Target, the HPr-like protein Crh from Oscillospiraceae: MIRVKITDRNGLHARPAGLVTSIAQAYPGEVFLEKGHERCNAKNIFAVMALEAEYGDFVNVIACGKNSEKIEKEIEKAIQGFDEASSGERSF

Starting nanobody (both chains are numbered sequentially): QVQLQESGGGLVQAGGSLRLSCAASEHISGDYNLGWFRQAPGKEREFVAAIILAVGFTYYADSVKGRFTISRDNAKRTQYLQMSSLKPEDTAVYYCAAKSIFGAITTAEQYQYWGQGTQVTVSS

In silico complex, binder last:
């Protein structure tokens, strides 16, 4: 489990929610996001968005199974808007 | 319209290595994910590997895990599939593909842009 601060000014909106969900869906174990007493299945984008996590909020990322720590770190990157391309777009 | 082009296929003996390249004709607006798929004659197209470009997350089919590595060169707009410890069962046409960040990365139907394919033949 890791505790992640929301640093995106728009909170956990559709883009970071989509990235979180894509990573979680590839992981064979269960993955949850938790804000306060509210927990959701991170494999469901609508459930992730329904947390309504905002800028400055904290969410717990909970992966269950093998390599859980690695997956939790990847989900943290998705939540915080970490992007290898500084412009936010990628070229192929 | 984005065009993708694979290269680097060929004939290799079992146990050998190849590196496939996927070049894009132009940048794609927004964040995209890249996938690699393969198709042997008479079989359905099968997922091989994917990368979530925004965060560098990679995922592999069980049949290639530990043998294949996906990577990229941002400066050249090129993605690579490094294949090692090749087996005759890896013989197929290999395709690179791109999709939006939404939807499953292992599902071919979620991919909007596809290359023409490059043949990989592994002899015993």
């Amino acid at each position: 489990m890791i505790r992640v601060k929301i640093t995106d000014r728009n909170g956990l909106h559709a883009r970071p929610a989509g990235l979180v969900t894509s990573i979680a869906q590839a992981y064979p174990g269960e993955v949850f996001l938790e804000k306060g007493h509210e927990r959701c299945n991170a494999k469901n984008i609508f459930a992730v968005m329904a947390l309504e996590a905002e800028y400055g909020d904290f969410v717990n990322v909970i992966a269950c199974g093998k390599n859980s720590e690695k997956i939790e770190k990847e989900i943290e990157k998705a939540i915080q808007g970490f992007d290898e391309a500084s412009s936010g777009e990628r070229s192929f | 319209q984005v065009q993708l082009q694979e290269s680097g296929g060929g004939l290799v003996q079992a146990g050998g290595s190849l590196r496939l390249s996927c070049a894009a004709s132009e940048h794609i607006s927004g964040d995209y994910n890249l996938g690699w798929f393969r198709q042997a004659p008479g079989k359905e197209r099968e997922f091989v590997a994917a990368i979530i470009l925004a965060v560098g997350f990679t995922y592999y089919a069980d049949s290639v895990k530990g043998r294949f590595t996906i990577s990229r060169d941002n400066a050249k707009r090129t993605q690579y599939l490094q294949m090692s410890s090749l087996k005759p069962e890896d013989t197929a046409v290999y395709y690179c593909a791109a999709k939006s960040i939404f939807g499953a990365i292992t599902t071919a139907e979620q991919y909007q842009y596809w290359g023409q394919g490059t043949q990989v033949t592994v002899s015993s």

The complexes described here are computer models, so every structure and binding outcome is a prediction, not a measurement.

## Design 1

Problem: What does mutating the binder from I to W at position 28 and F to V at position 57 do to predicted binding?

Solution: It weakens predicted binding. In CDR2, F57 lies against target I23, A26, I71 and E74, while the smaller V57 reaches only E74. Binder Y59 also loses its hydrogen bond to the target's A26 backbone. W28 in CDR1 merely grazes target A85, probably too little to compensate. The starting nanobody remains the parent sequence, the best so far, on which the next design is built.

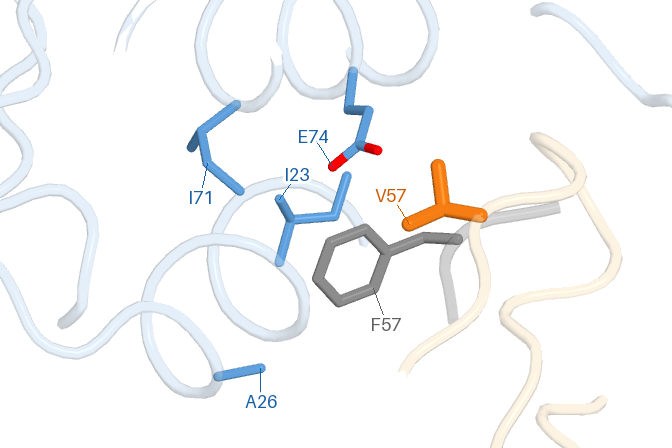
F to V at position 57 near target I23, A26, I71 and E74, with the old side chain gray, the new one orange and target residues blue. These views use one predicted model apiece and draw its polar contacts as dashes; the text counts only contacts that most of the models share.

## Design 2

Problem: If we mutate I to Q at position 28 and F to M at position 57, do we lose predicted affinity?

Solution: Yes, predicted affinity falls sharply, and the binder cannot be placed reliably. Binder I28 has no lasting target contact, so suspicion falls on position 57, where flexible methionine may be a poor substitute for a flat ring.

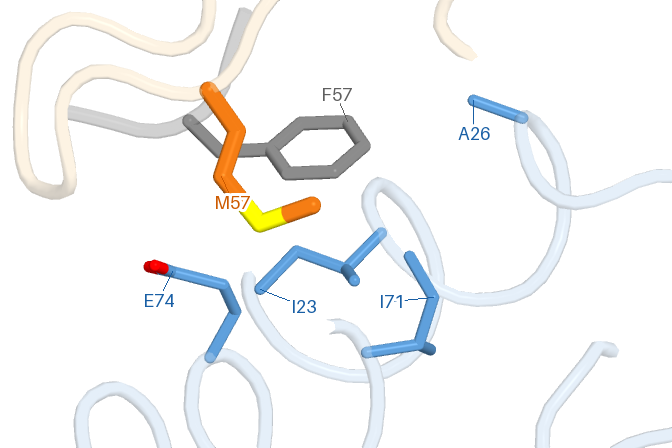
F to M at position 57, with target I23, A26, I71 and E74.

## Design 3

Problem: What do I to V at position 28 and V to K at position 55 do to the modeled strength of the complex?

Solution: They greatly weaken the modeled complex and leave its arrangement uncertain. Binder V55 in CDR2 rests on target K77 and A78, so lysine there might bring two positive charges together.

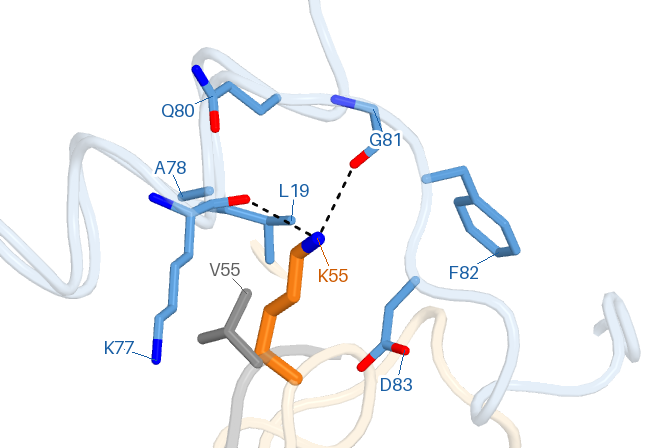
V to K at position 55, with target L19, K77, A78 and F82.

## Design 4

Problem: What do A to Y at position 98 and G to N at position 103, both in CDR3, do to predicted binding?

Solution: Predicted binding is much weaker, with no dependable binding mode. Binder A98 has no stable target contact and G103 only brushes target S22 and Q25, so contacts do not explain this. Larger side chains may disturb the loop's shape.

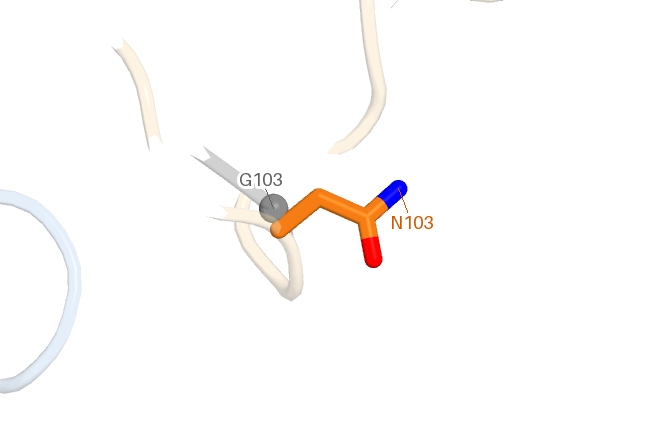
G to N at position 103, with no target residue close enough to draw.

## Design 5

Problem: If we mutate I to F at position 52, do we lose predicted affinity?

Solution: Yes, predicted affinity drops steeply, and the model finds no convincing placement. Binder I52 in CDR2 sits against the target helix at S22 and I23, where there is probably no room for a ring.

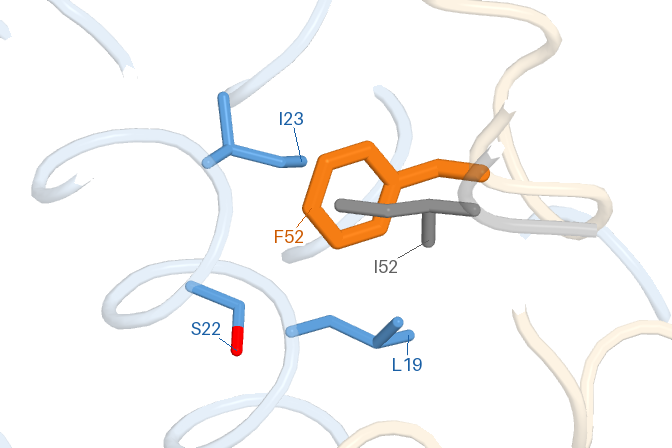
I to F at position 52, with target L19, S22 and I23.

## Design 6

Problem: What do D to Y at position 31 and F to Y at position 102 do to the modeled strength of the complex?

Solution: The modeled complex is far weaker, and its geometry is unreliable. Tyrosine cannot replace the salt bridge from binder D31 in CDR1 to target R15. At position 102 in CDR3, it adds a polar hydroxyl to a ring nestled against target A14, G18 and I45. Either could be responsible.

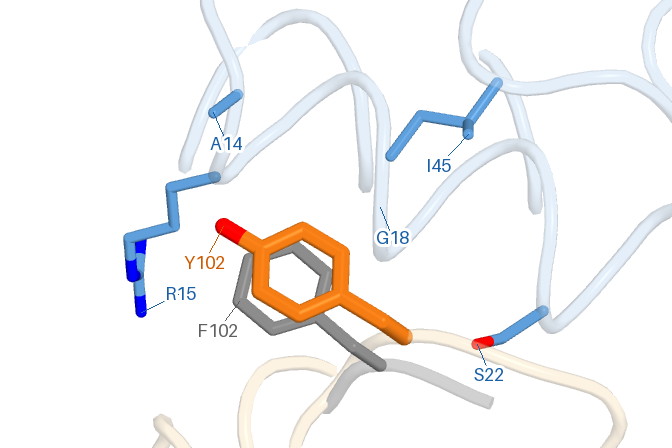
F to Y at position 102, with target A14, G18 and I45.

## Design 7

Problem: What do I to V at position 28 and L to V at position 53 do to predicted binding?

Solution: Nothing notable; predicted binding holds steady. Binder position 28 stays clear of the target, and position 53 trades a glancing contact with target E84 for one with D83. This tolerance points to K55 as the likelier cause in design 3. The parent sequence stays unchanged.

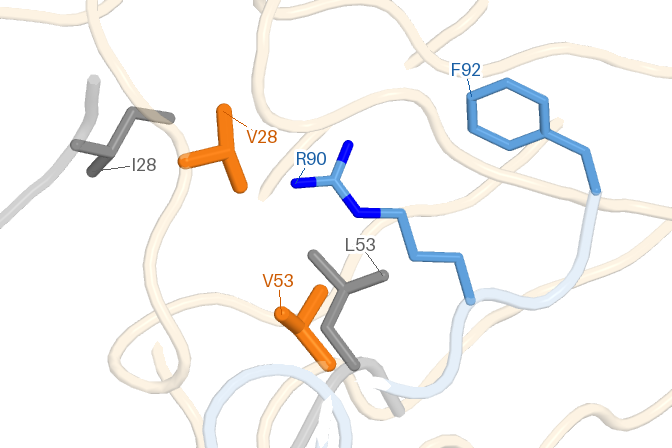
L to V at position 53 and I to V at position 28, with target R90 and F92.

## Design 8

Problem: If we mutate I to M at position 28 and A to Y at position 54, do we lose predicted affinity?

Solution: Yes, the predicted loss is large, and the binder's placement becomes doubtful. Binder A54 in CDR2 touches target L19, and a rigid ring may not fit there, though position 54 is not tested alone.

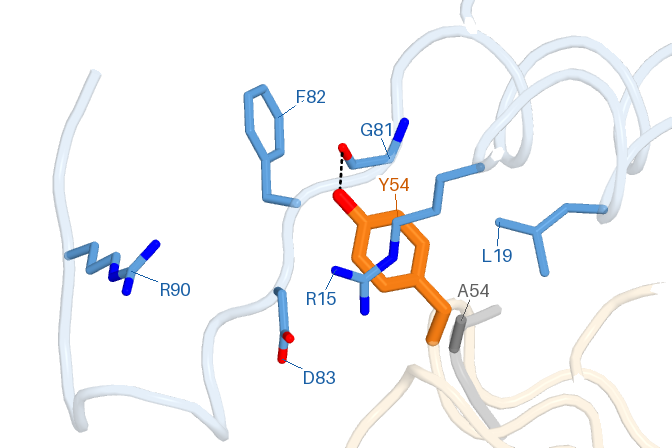
A to Y at position 54, with target R15, L19, F82 and D83.

## Design 9

Problem: What do I to V at position 52 and Y to D at position 59 do to the modeled strength of the complex?

Solution: They strengthen the modeled complex. Binder V52 only skims target L19 and S22, where I52 pressed against S22 and I23. D59 in CDR2 keeps the contact with target A26 but loses tyrosine's hydrogen bond. Thinner contacts do not explain a gain, but the binder shifts, perhaps settling into a better fit. Both mutations enter the parent sequence.

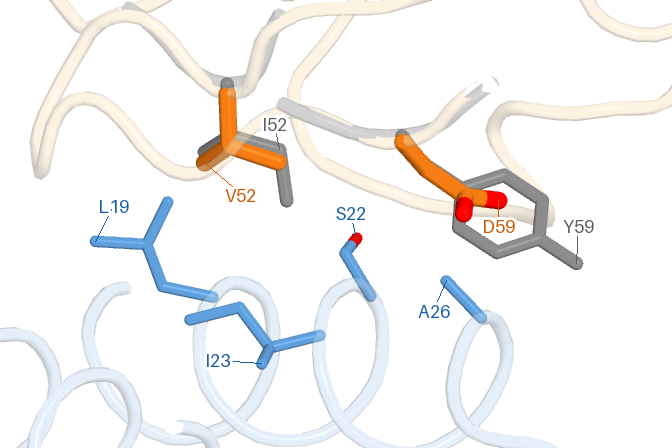
I to V at position 52 and Y to D at position 59, with target L19, S22, I23 and A26.

## Design 10

Problem: What do V to A at position 55 and D to A at position 59 do to predicted binding?

Solution: They weaken predicted binding severely, leaving no trustworthy arrangement. Alanine may be too short to reach target K77 and A78 from binder position 55, or target A26 from position 59.

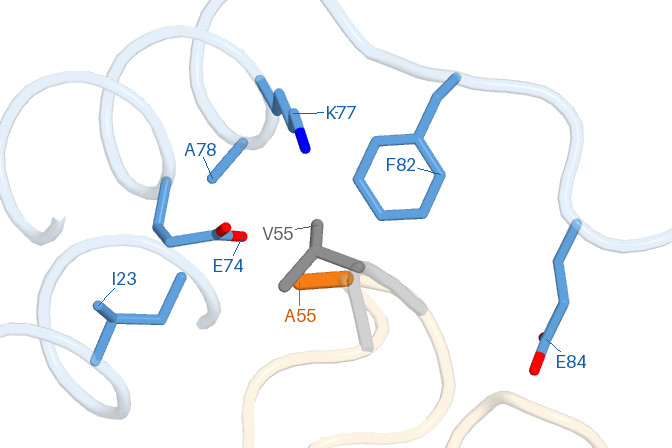
V to A at position 55, with target I23, K77, A78 and F82.

## Design 11

Problem: If we mutate D to E at position 31 and V to Y at position 55, do we lose predicted affinity?

Solution: Yes, predicted affinity falls a long way, and the binding mode is unresolved. Binder E31 keeps the charge, but its extra length may misalign the salt bridge to target R15. Binder Y55 may also crowd target K77 and A78.

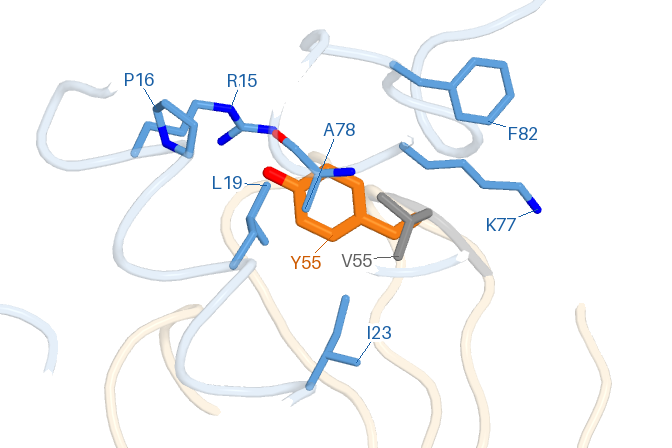
V to Y at position 55, laid onto the parent sequence's pose, with target I23, K77, A78 and F82.

## Design 12

Problem: What do A to S at position 54 and F to W at position 57 do to the modeled strength of the complex?

Solution: They weaken it greatly in the model, which cannot settle on a placement. Binder A54 touches target L19 and now shares a backbone hydrogen bond with target E84. Serine might disturb this, or tryptophan might overfill the site F57 occupies by target I23 and I71.

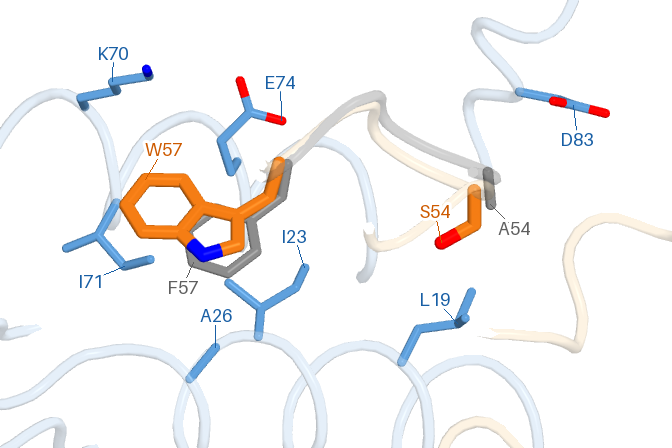
F to W at position 57 and A to S at position 54, with target L19, I23, A26, I71 and E74.

## Design 13

Problem: What do S to A at position 29 and G to L at position 30, both in CDR1, do to predicted binding?

Solution: Predicted binding is far weaker, and the binder shifts. Binder position 29 has no regular target contact either way. The backbone of G30 hydrogen-bonds to target R15, which L30 hardly reaches. That bond may need a backbone shape that glycine adopts most easily.

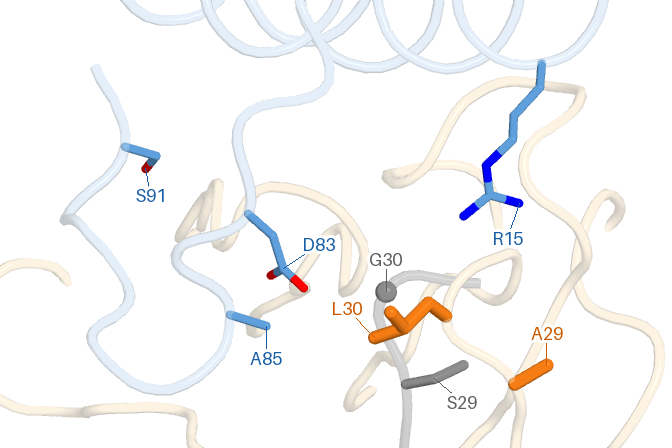
G to L at position 30 and S to A at position 29, with target R15, D83 and A85.

## Design 14

Problem: If we mutate D to V at position 59, do we lose predicted affinity?

Solution: No, we gain predicted affinity. Both binder side chains lie against target A26, but nonpolar valine probably suits its methyl group better than aspartate, whose charge is costly to shield from water. V59 joins the parent sequence.

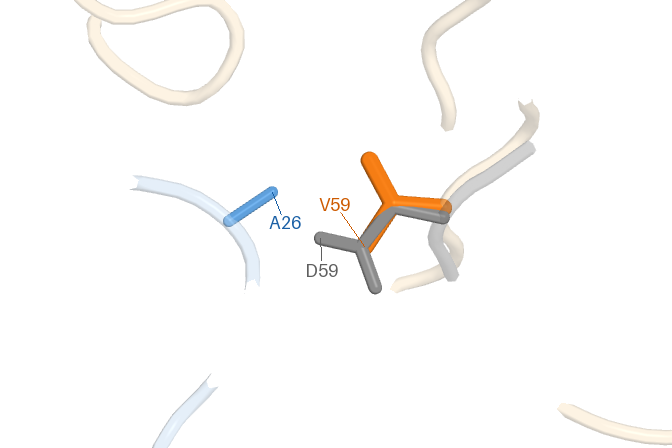
D to V at position 59, with target A26.

## Design 15

Problem: What does F to K at position 57 do to the modeled strength of the complex?

Solution: It weakens the modeled complex greatly. Binder K57 forms a salt bridge with target E74 but gives up target I23, A26 and I71. Covering that nonpolar patch appears to be worth much more than the charge pair.

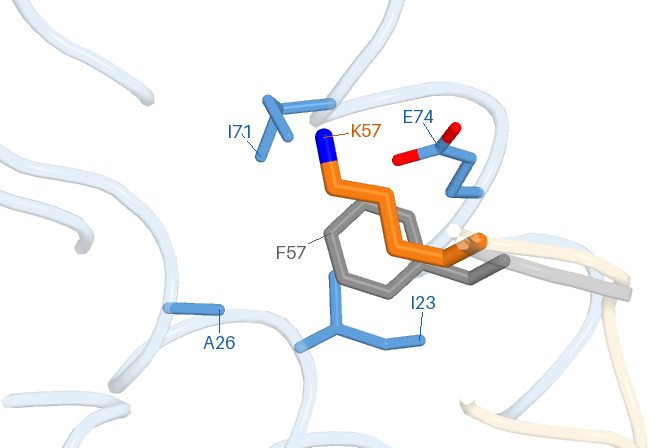
F to K at position 57, with target I23, A26, I71 and E74.

## Design 16

Problem: What do G to R at position 30 and V to Y at position 59 do to predicted binding?

Solution: Predicted binding drops heavily. Binder R30 loses glycine's hydrogen bond to target R15 and only grazes target D83, while Y59 regains its bond to the target's A26 backbone. As the binder shifts, its A104 meets target Q25 and its F102 leaves target A14. Design 13 makes losing glycine a plausible cause, though neither design isolates it.

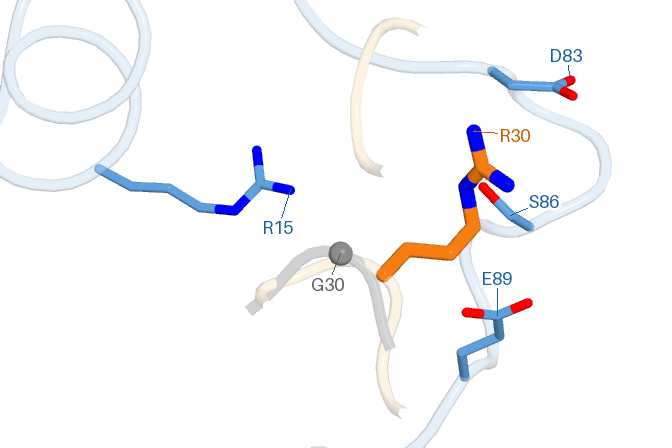
G to R at position 30, with target R15, D83, S86 and E89.

## Design 17

Problem: If we mutate A to Q at position 54 and V to L at position 55, do we lose predicted affinity?

Solution: No, predicted affinity rises. Binder Q54 leaves target L19 but keeps the backbone bond with E84, rests against D83, and hydrogen-bonds to R15 and the F82 backbone. Binder L55 adds target I23 and F82 to K77 and A78. Binder G56 gains a backbone hydrogen bond to target E84 and framework R72 a salt bridge to it, while F57 loses target A26. Polar reach and fuller nonpolar contact may both help. Both mutations are kept.

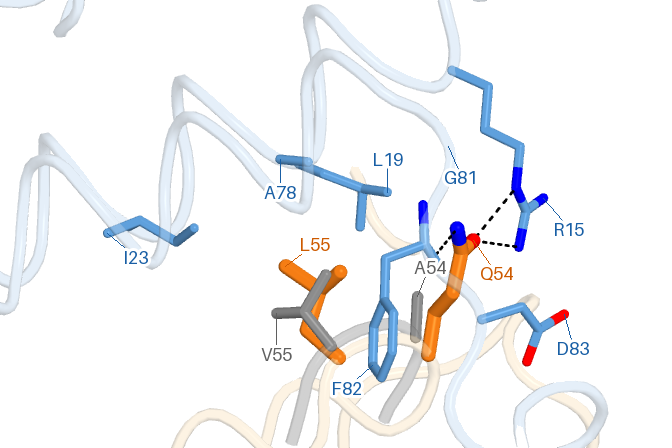
V to L at position 55 and A to Q at position 54, with target R15, I23, A78, F82 and D83.

## What the target wants

Design 17 is the best overall, carrying V52, Q54, L55 and V59. Its modeled interface is confident, and its predicted binding is far better than the starting nanobody's.

Final sequence: QVQLQESGGGLVQAGGSLRLSCAASEHISGDYNLGWFRQAPGKEREFVAAIVLQLGFTVYADSVKGRFTISRDNAKRTQYLQMSSLKPEDTAVYYCAAKSIFGAITTAEQYQYWGQGTQVTVSS

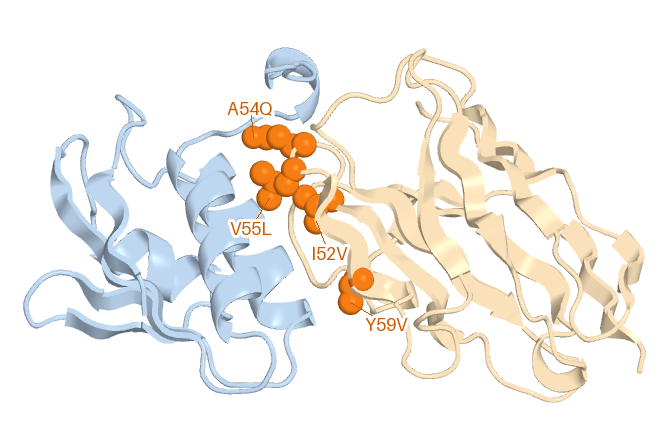
The final complex, with the target pale blue, the binder pale orange and side chains that differ from the start as orange spheres.

The predictions favor well-fitted nonpolar side chains against the target's helices: binder F57 on I23 and I71, L55 on I23, A78 and the neighboring loop's F82, and V59 on A26. In the unchanged CDR3, I101 covers target R15 and L19, F102 covers A14, G18 and I45, and I105 meets A26.

They also favor polar partners for target R15, supplied by binder D31, Q54 and the G30 backbone, and for target E84, supplied by R72 and the backbones of Q54 and G56.

The clearest things to avoid are a ring at binder position 52 and trading F57 for a charge. Paired mutations also caution, less directly, against replacing G30, D31 or F102, and against tyrosine at position 54 or lysine, alanine or tyrosine at position 55.